A phenylalanine sits on one helix of our target, a DUF309 domain-containing protein from Nautiliaceae, in a site that mixes oily side chains with plenty of charge. We followed a nanobody against that site as a script mutated it, one candidate at a time. All structures and effects on binding were computed, and none was measured.

Here is the target: MNEFEKYKQYIINGQYFEAHEVLEEVWQELRKTDDEIQWAYKGLINAAVAMELKKRKRKEEVYKMVWGNFEKYRKFYELSEEIKKTAEFAEKYKPF

And here is the starting nanobody, numbered sequentially along its chain: QVQLVESGGGLVQAGGSLKVSCAASGRTISTYDMAWFRQAPGKEREFVSGIDDDGRTKYADSVKGRFTISRDNTKNTVSLQMDSLKPEDTAVYYCAAGWGGLEALPYEDAIYYWGQGTQVTVSS

Computed backbone of the complex, before any changes:
């Protein structure tokens, strides 16, 4: 399974912390480059973080703010069909 | 899981300087946004400073120009250099790790890991 398939499987299982970790492992190397795809990863990571914050019963205003970072990077989800579909998947789990 | 241990607290005269440090173990902190909070006796814990995974920084208005946050991902540490200290800076200083970016760091709700704290006392 590639990182996007793992991300989605972790989200299905309610393992949002693990979902963000699997993408962060790849993102750490991407952020050292000028590749715009890094922002797509950061957006998807923030979606999972927002889900985890709600699971931990944190304040709605905070996880809405974090979800806003997922929305901020929306234009980068068009960089590949796989990323686009992953973002559409994550949208179904919007925590508010 | 991340464990955070603060050090470097102590007693210092007003106008003096002090550096507190936070050592992390269990996981690298390179992917976390890091922050310092403080709590004075009888007050709520408040945000002092934060540094995101890109090294961008944020400061509470009360400490701007006097405090400097830095991180060293190779040593897995974050530090707070405190200059021109005032008696109102007296507090327990907590290292914190979270995510959601600099905008979220001032909110304790974005913090996932807390240290035990180190006491800083500034005498007049």
């Amino acid at each position: 399974m590639n990182e996007f398939e793992k991300y989605k499987q972790y989200i299905i299982n309610g393992q949002y912390f693990e979902a963000h970790e699997v993408l962060e492992e790849v993102w750490q190397e991407l952020r050292k480059t000028d590749d715009e795809i890094q922002w797509a990863y950061k957006g998807l990571i923030n979606a999972a973080v927002a889900m985890e914050l709600k699971k931990r019963k944190r304040k709605e205003e905070v996880y809405k703010m974090v979800w806003g970072n997922f929305e901020k990077y929306r234009k980068f989800y068009e960089l590949s069909e796989e990323i686009k579909k992953t973002a559409e998947f994550a949208e179904k789990y919007k925590p508010f | 899981q991340v464990q955070l241990v603060e050090s470097g607290g102590g007693l210092v005269q007003a106008g003096g300087s002090l550096k507190v440090s936070c050592a992390a173990s269990g996981r690298t902190i390179s992917t976390y946004d890091m922050a310092w909070f403080r709590q004075a006796p009888g007050k709520e814990r408040e945000f002092v400073s934060g540094i995101d995974d890109d090294g961008r920084t944020k400061y509470a208005d009360s400490v701007k120009g006097r405090f400097t946050i830095s991180r060293d991902n190779t040593k897995n540490t974050v530090s707070l250099q405190m200059d021109s200290l005032k008696p109102e800076d007296t507090a327990v200083y907590y290292c914190a790790a979270g995510w959601g970016g600099l905008e979220a760091l001032p909110y304790e709700d974005a913090i996932y890991y807390w240290g035990q704290g180190t006491q800083v006392t500034v005498s007049s």

That phenylalanine was the target's F17, and the binder's CDR3 met it with W99 and Y112. CDR1 faced the target's acidic E21 and E24, while CDR2 brought aspartates to its basic R31 and K42.

We began in CDR3 with Y112V, which was expected to leave affinity about the same. The tyrosine had rested against the target's F17 and R56 and hydrogen-bonded to R56, whereas valine only grazed R56. That hydrogen bond was apparently dispensable, and the starting sequence remained the working design.

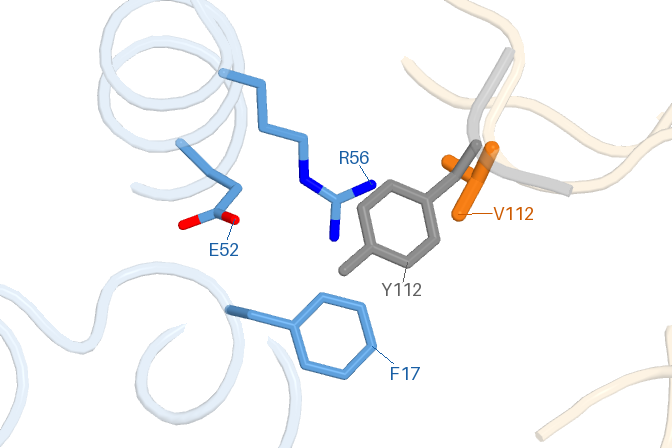
Y112V beside the target's F17, E52 and R56, with the old side chain gray, the new one orange and target residues blue. Here and below, any dashes link polar atoms that lie close in one sampled model; a bond that most other predictions lack is treated as absent in the text.

A110G+Y112D was expected to be a weaker binder. The binder's A110 had only brushed the target's R58 and V62, and the candidate could not be placed reliably. Either a looser backbone or a charge beside the target's F17 might have been responsible.

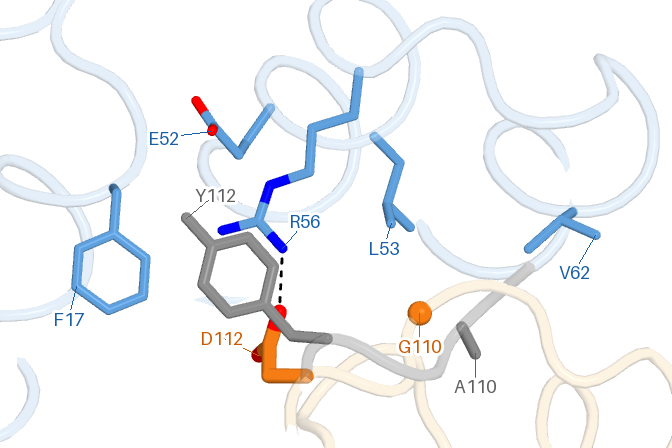
A110G+Y112D with the target's F17, E52, L53, R56 and V62.

With W99F, predicted affinity hardly moved. Tryptophan had lain against the target's F17 and V49, and phenylalanine lay against H20 and V49. A smaller aromatic ring seemed an adequate substitute, but we kept tryptophan.

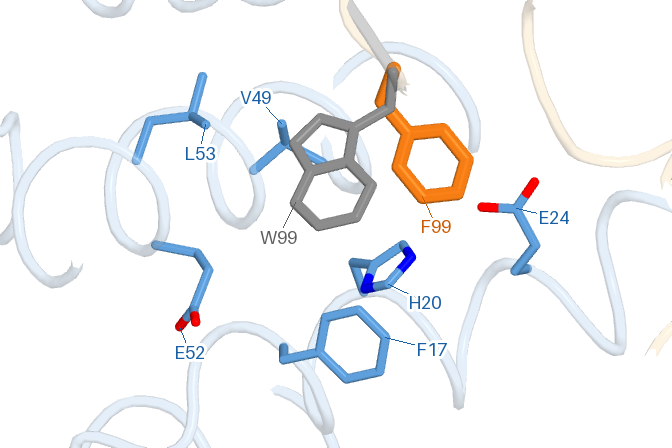
W99F among the target's F17, H20, E24, V49, E52 and L53.

A110E was expected to reduce affinity. You might have imagined the glutamate pairing with the target's nearby R58, but no dependable binding arrangement emerged, and the alanine's light contacts offered little explanation.

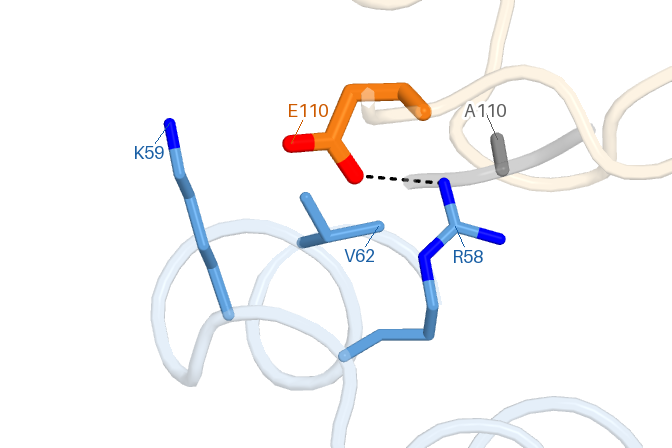
A110E near the target's R58, K59 and V62.

Next door, D109Y gave what was expected to be a weaker binder. The aspartate had nestled against the target's R58, K59 and V62, with hydrogen bonds involving backbone atoms to R58 and K59. Tyrosine left the placement uncertain, perhaps because a bulky, neutral ring suited that basic loop poorly.

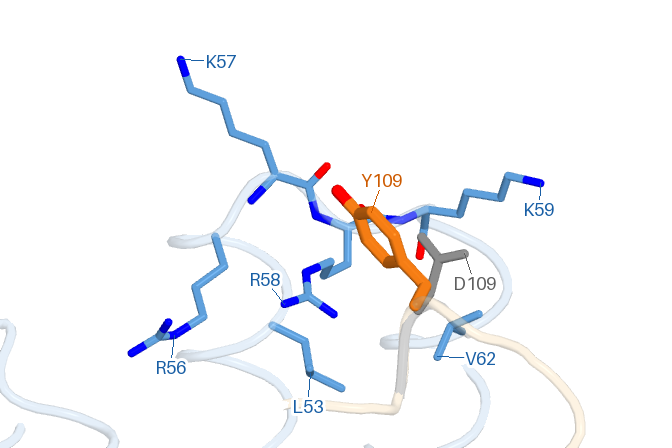
D109Y laid onto the earlier design's pose, with the target's L53, R56, K57, R58, K59 and V62.

T31A+A104L, spanning CDR1 and CDR3, was expected to lower affinity. The binder's T31 had hydrogen-bonded to the target's E24 and touched Q28, while A104 had skimmed M65. Alanine removed a hydroxyl and leucine added bulk, but without a trustworthy model of the complex we could blame neither individually.

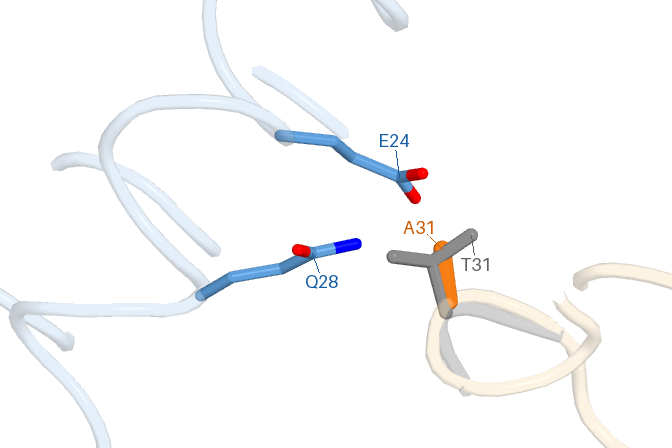
T31A laid onto the earlier design's pose, with the target's E24 and Q28.

Y112F was expected to be a much stronger binder. Removing the hydroxyl cost the hydrogen bond to the target's R56, but the ring now reached V49, E52 and L53 as well as F17 and R56. Elsewhere, the binder's W99 gained a hydrogen bond to the target's E24. A wholly nonpolar ring probably settled more fully into this largely oily patch. This became the working design.

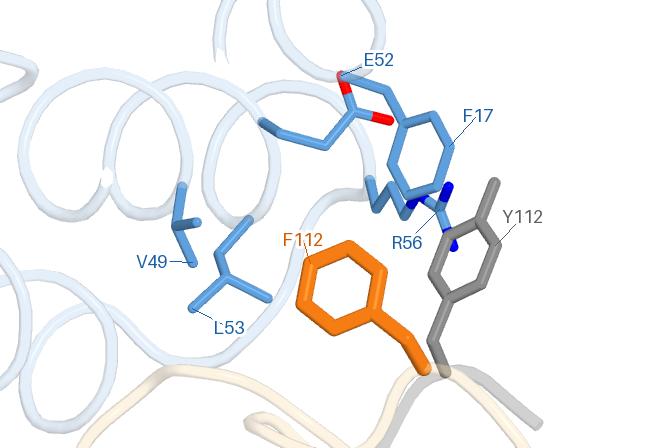
Y112F with the target's F17, V49, E52, L53 and R56.

On that background, T31Y made little difference to expected affinity. Tyrosine still touched the target's E24 and Q28, but gave up the E24 hydrogen bond and contact with W27. The binder's S30 gained backbone hydrogen bonds to Q28 and R31, while its D53 lost a salt bridge to R31 and its W99 lost the bond to E24. Gains and losses may have cancelled, and threonine stayed.

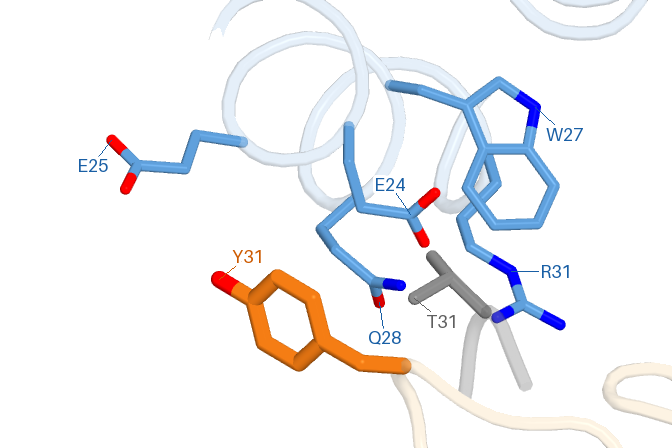
T31Y facing the target's E24, E25, W27, Q28 and R31.

F112Q was expected to reduce affinity sharply. Glutamine hydrogen-bonded to the target's R56 but surrendered the ring's broad packing. The binder also lost the W99 bond to E24 and the backbone bonds from D109 and I111 to R58. This suggested that the ring helped seat the whole of CDR3.

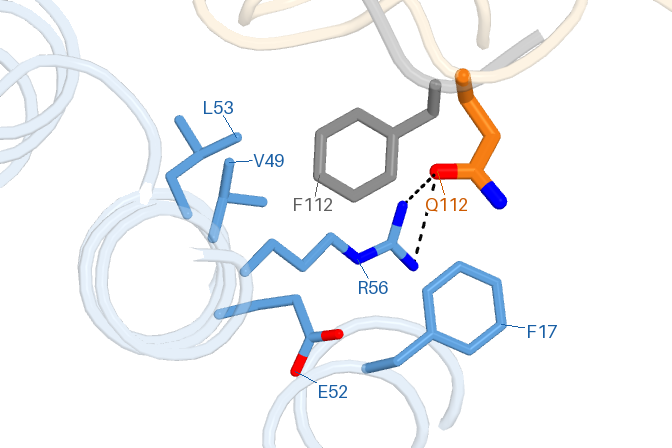
F112Q with the target's F17, V49, E52, L53 and R56.

For G100Y, the expectation was a far weaker binder. This CDR3 glycine had made a backbone hydrogen bond to the target's N69, and the tyrosine version found no convincing fit. Where a backbone approaches so closely, there may be no room for a ring.

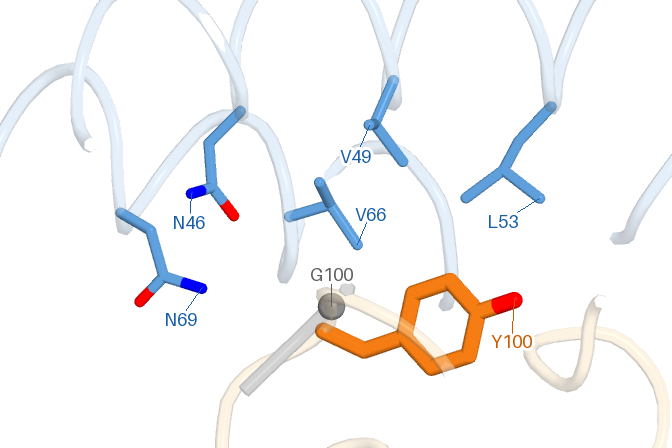
G100Y among the target's N46, V49, L53, V66 and N69.

Y32M+K58L, in CDR1 and CDR2, was expected to enhance affinity greatly. The binder's Y32 had only grazed the target's E24, and neither M32 nor either residue at binder position 58 made lasting contact. The binder's S30 did gain a backbone hydrogen bond to the target's R31. An effect on loop shape was possible, but the contacts did not explain so large a gain or tell us which mutation mattered. Both joined Y112F in the working design.

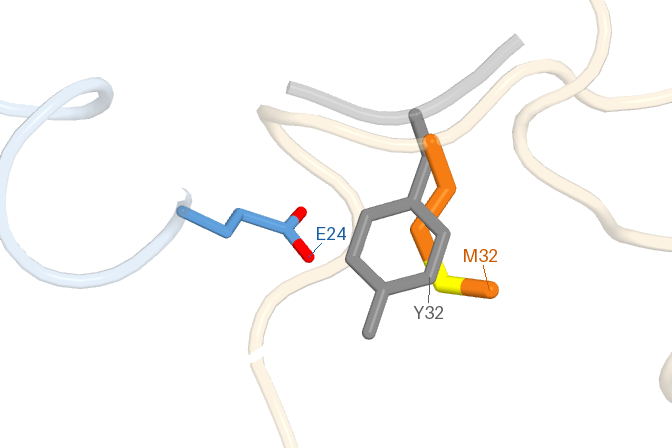
Y32M near the target's E24.

F112E was expected to be a much weaker binder. With the ring replaced by a carboxylate, the candidate had no reliable placement. Although the target's R56 offered an opposite charge, the oily F17, V49 and L53 and the acidic E52 probably made poor neighbours.

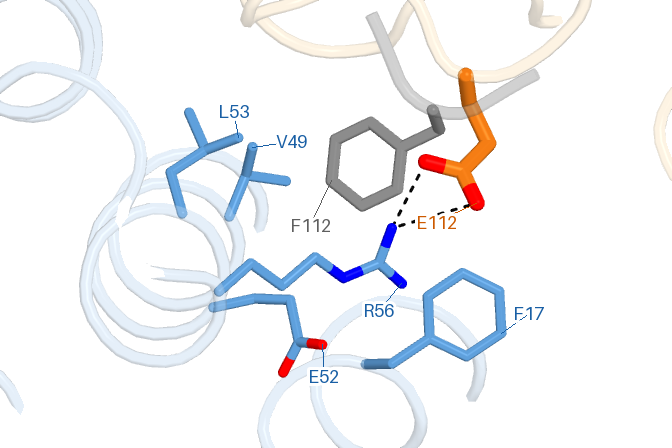
F112E with the target's F17, V49, E52, L53 and R56.

Y113F left expected affinity essentially unchanged. This CDR3 tyrosine had just brushed the target's F17, and phenylalanine held no steady contact. The position seemed peripheral, and the mutation was not kept.

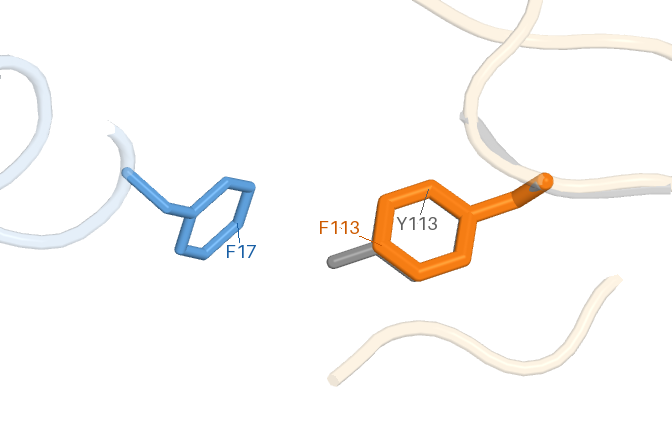
Y113F near the target's F17.

W99Q was expected to cut affinity substantially. Glutamine preserved the hydrogen bond to the target's E24 and the packing against H20 and V49, but lost packing against F17 and E24. Since phenylalanine had been tolerated earlier, a broad aromatic surface probably mattered more than the hydrogen bond.

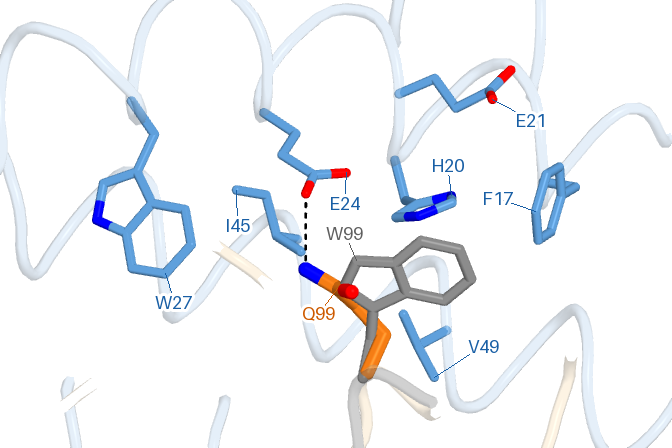
W99Q among the target's F17, H20, E21, E24, W27, I45 and V49.

S30N+Y107F was expected to bind about as well as the working design. Asparagine kept the bond to the target's R31, as a backbone interaction would allow, and phenylalanine covered its V62 and M65 as tyrosine had. Neither was carried forward.

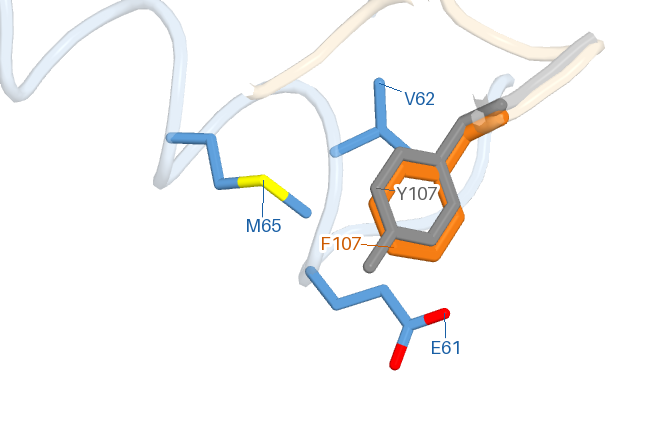
Y107F beside the target's E61, V62 and M65.

In CDR2, D53F had little effect on predicted affinity. The aspartate's salt bridges to the target's R31 and K42 disappeared, as did the binder's D54 bridge to R31. Phenylalanine kept the backbone bond to R31 and leaned on W27, W39 and K42. Packing apparently compensated for charge pairing, but we retained the aspartate.

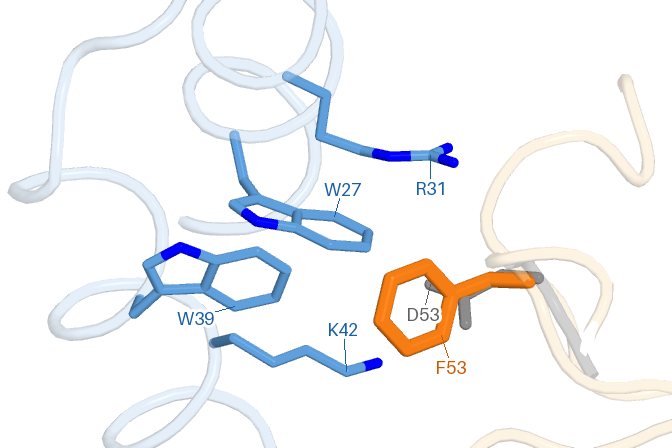
D53F with the target's W27, R31, W39 and K42.

D54G+Y107H was expected to be a comparable binder. Glycine gave up salt bridges to the target's R31 and K42, while histidine still covered V62 and M65. Those bridges seemed to add little, perhaps because water competed for the charges. The working design stood.

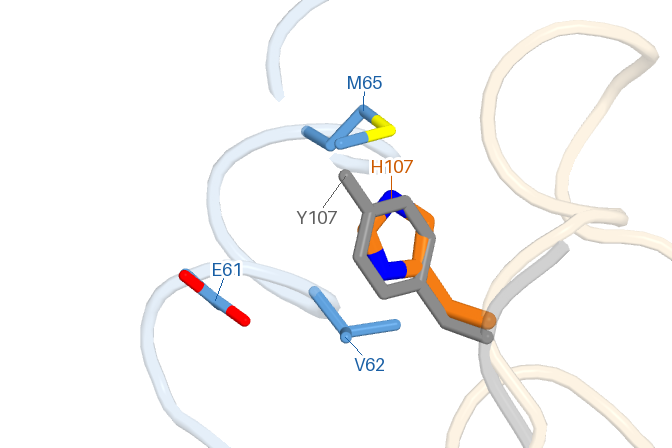
Y107H beside the target's E61, V62 and M65.

D54I+I111E was expected to reduce affinity severely. Isoleucine at 54 lost the same salt bridges, glutamate at 111 lost the backbone bond to the target's R58, and the binder shifted on the target. The earlier tolerance of glycine at 54 cast suspicion on I111E, though isoleucine's bulk could also have contributed.

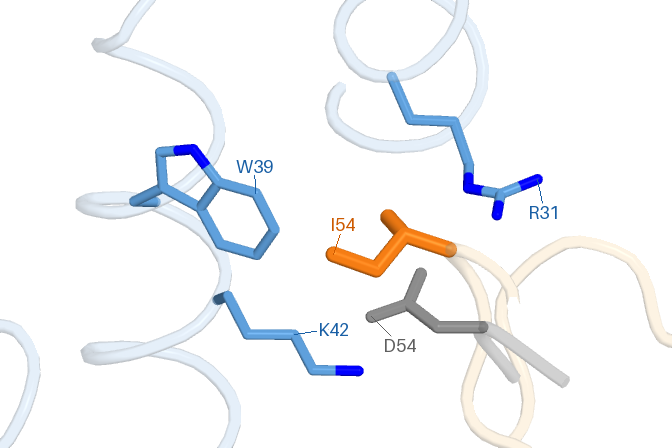
D54I near the target's R31, W39 and K42.

The best design overall was therefore Y32M+K58L+Y112F. It had a confidently modelled interface and was expected to be a much stronger binder than the starting nanobody.

Here is its sequence: QVQLVESGGGLVQAGGSLKVSCAASGRTISTMDMAWFRQAPGKEREFVSGIDDDGRTLYADSVKGRFTISRDNTKNTVSLQMDSLKPEDTAVYYCAAGWGGLEALPYEDAIFYWGQGTQVTVSS

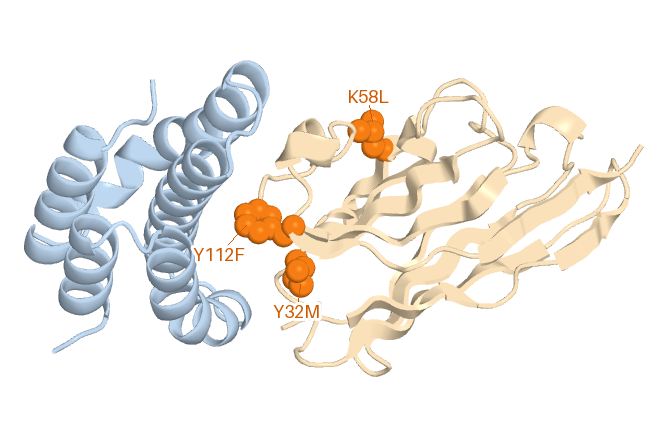
The final complex, with the target pale blue, the binder pale orange and side chains that differ from the start as orange spheres.

So what did this target want? Above all, the predictions favored aromatic side chains on the patch around its F17 and V49: phenylalanine at binder position 112, and tryptophan or phenylalanine at 99. They favored keeping glycine at 100, where the backbone met the target's N69, and keeping D109, A110 and I111 along its basic loop. Methionine at 32 and leucine at 58 were favored as a pair, for reasons that remained unclear.

There was more latitude elsewhere. Binder position 107 accepted each ring tried against the target's V62 and M65, position 31 took threonine or tyrosine, and the salt bridges from 53 and 54 appeared negotiable. What the predictions argued against was glutamine in place of either central aromatic, an acid at 110 or 112, and a bulky ring at 100 or 109.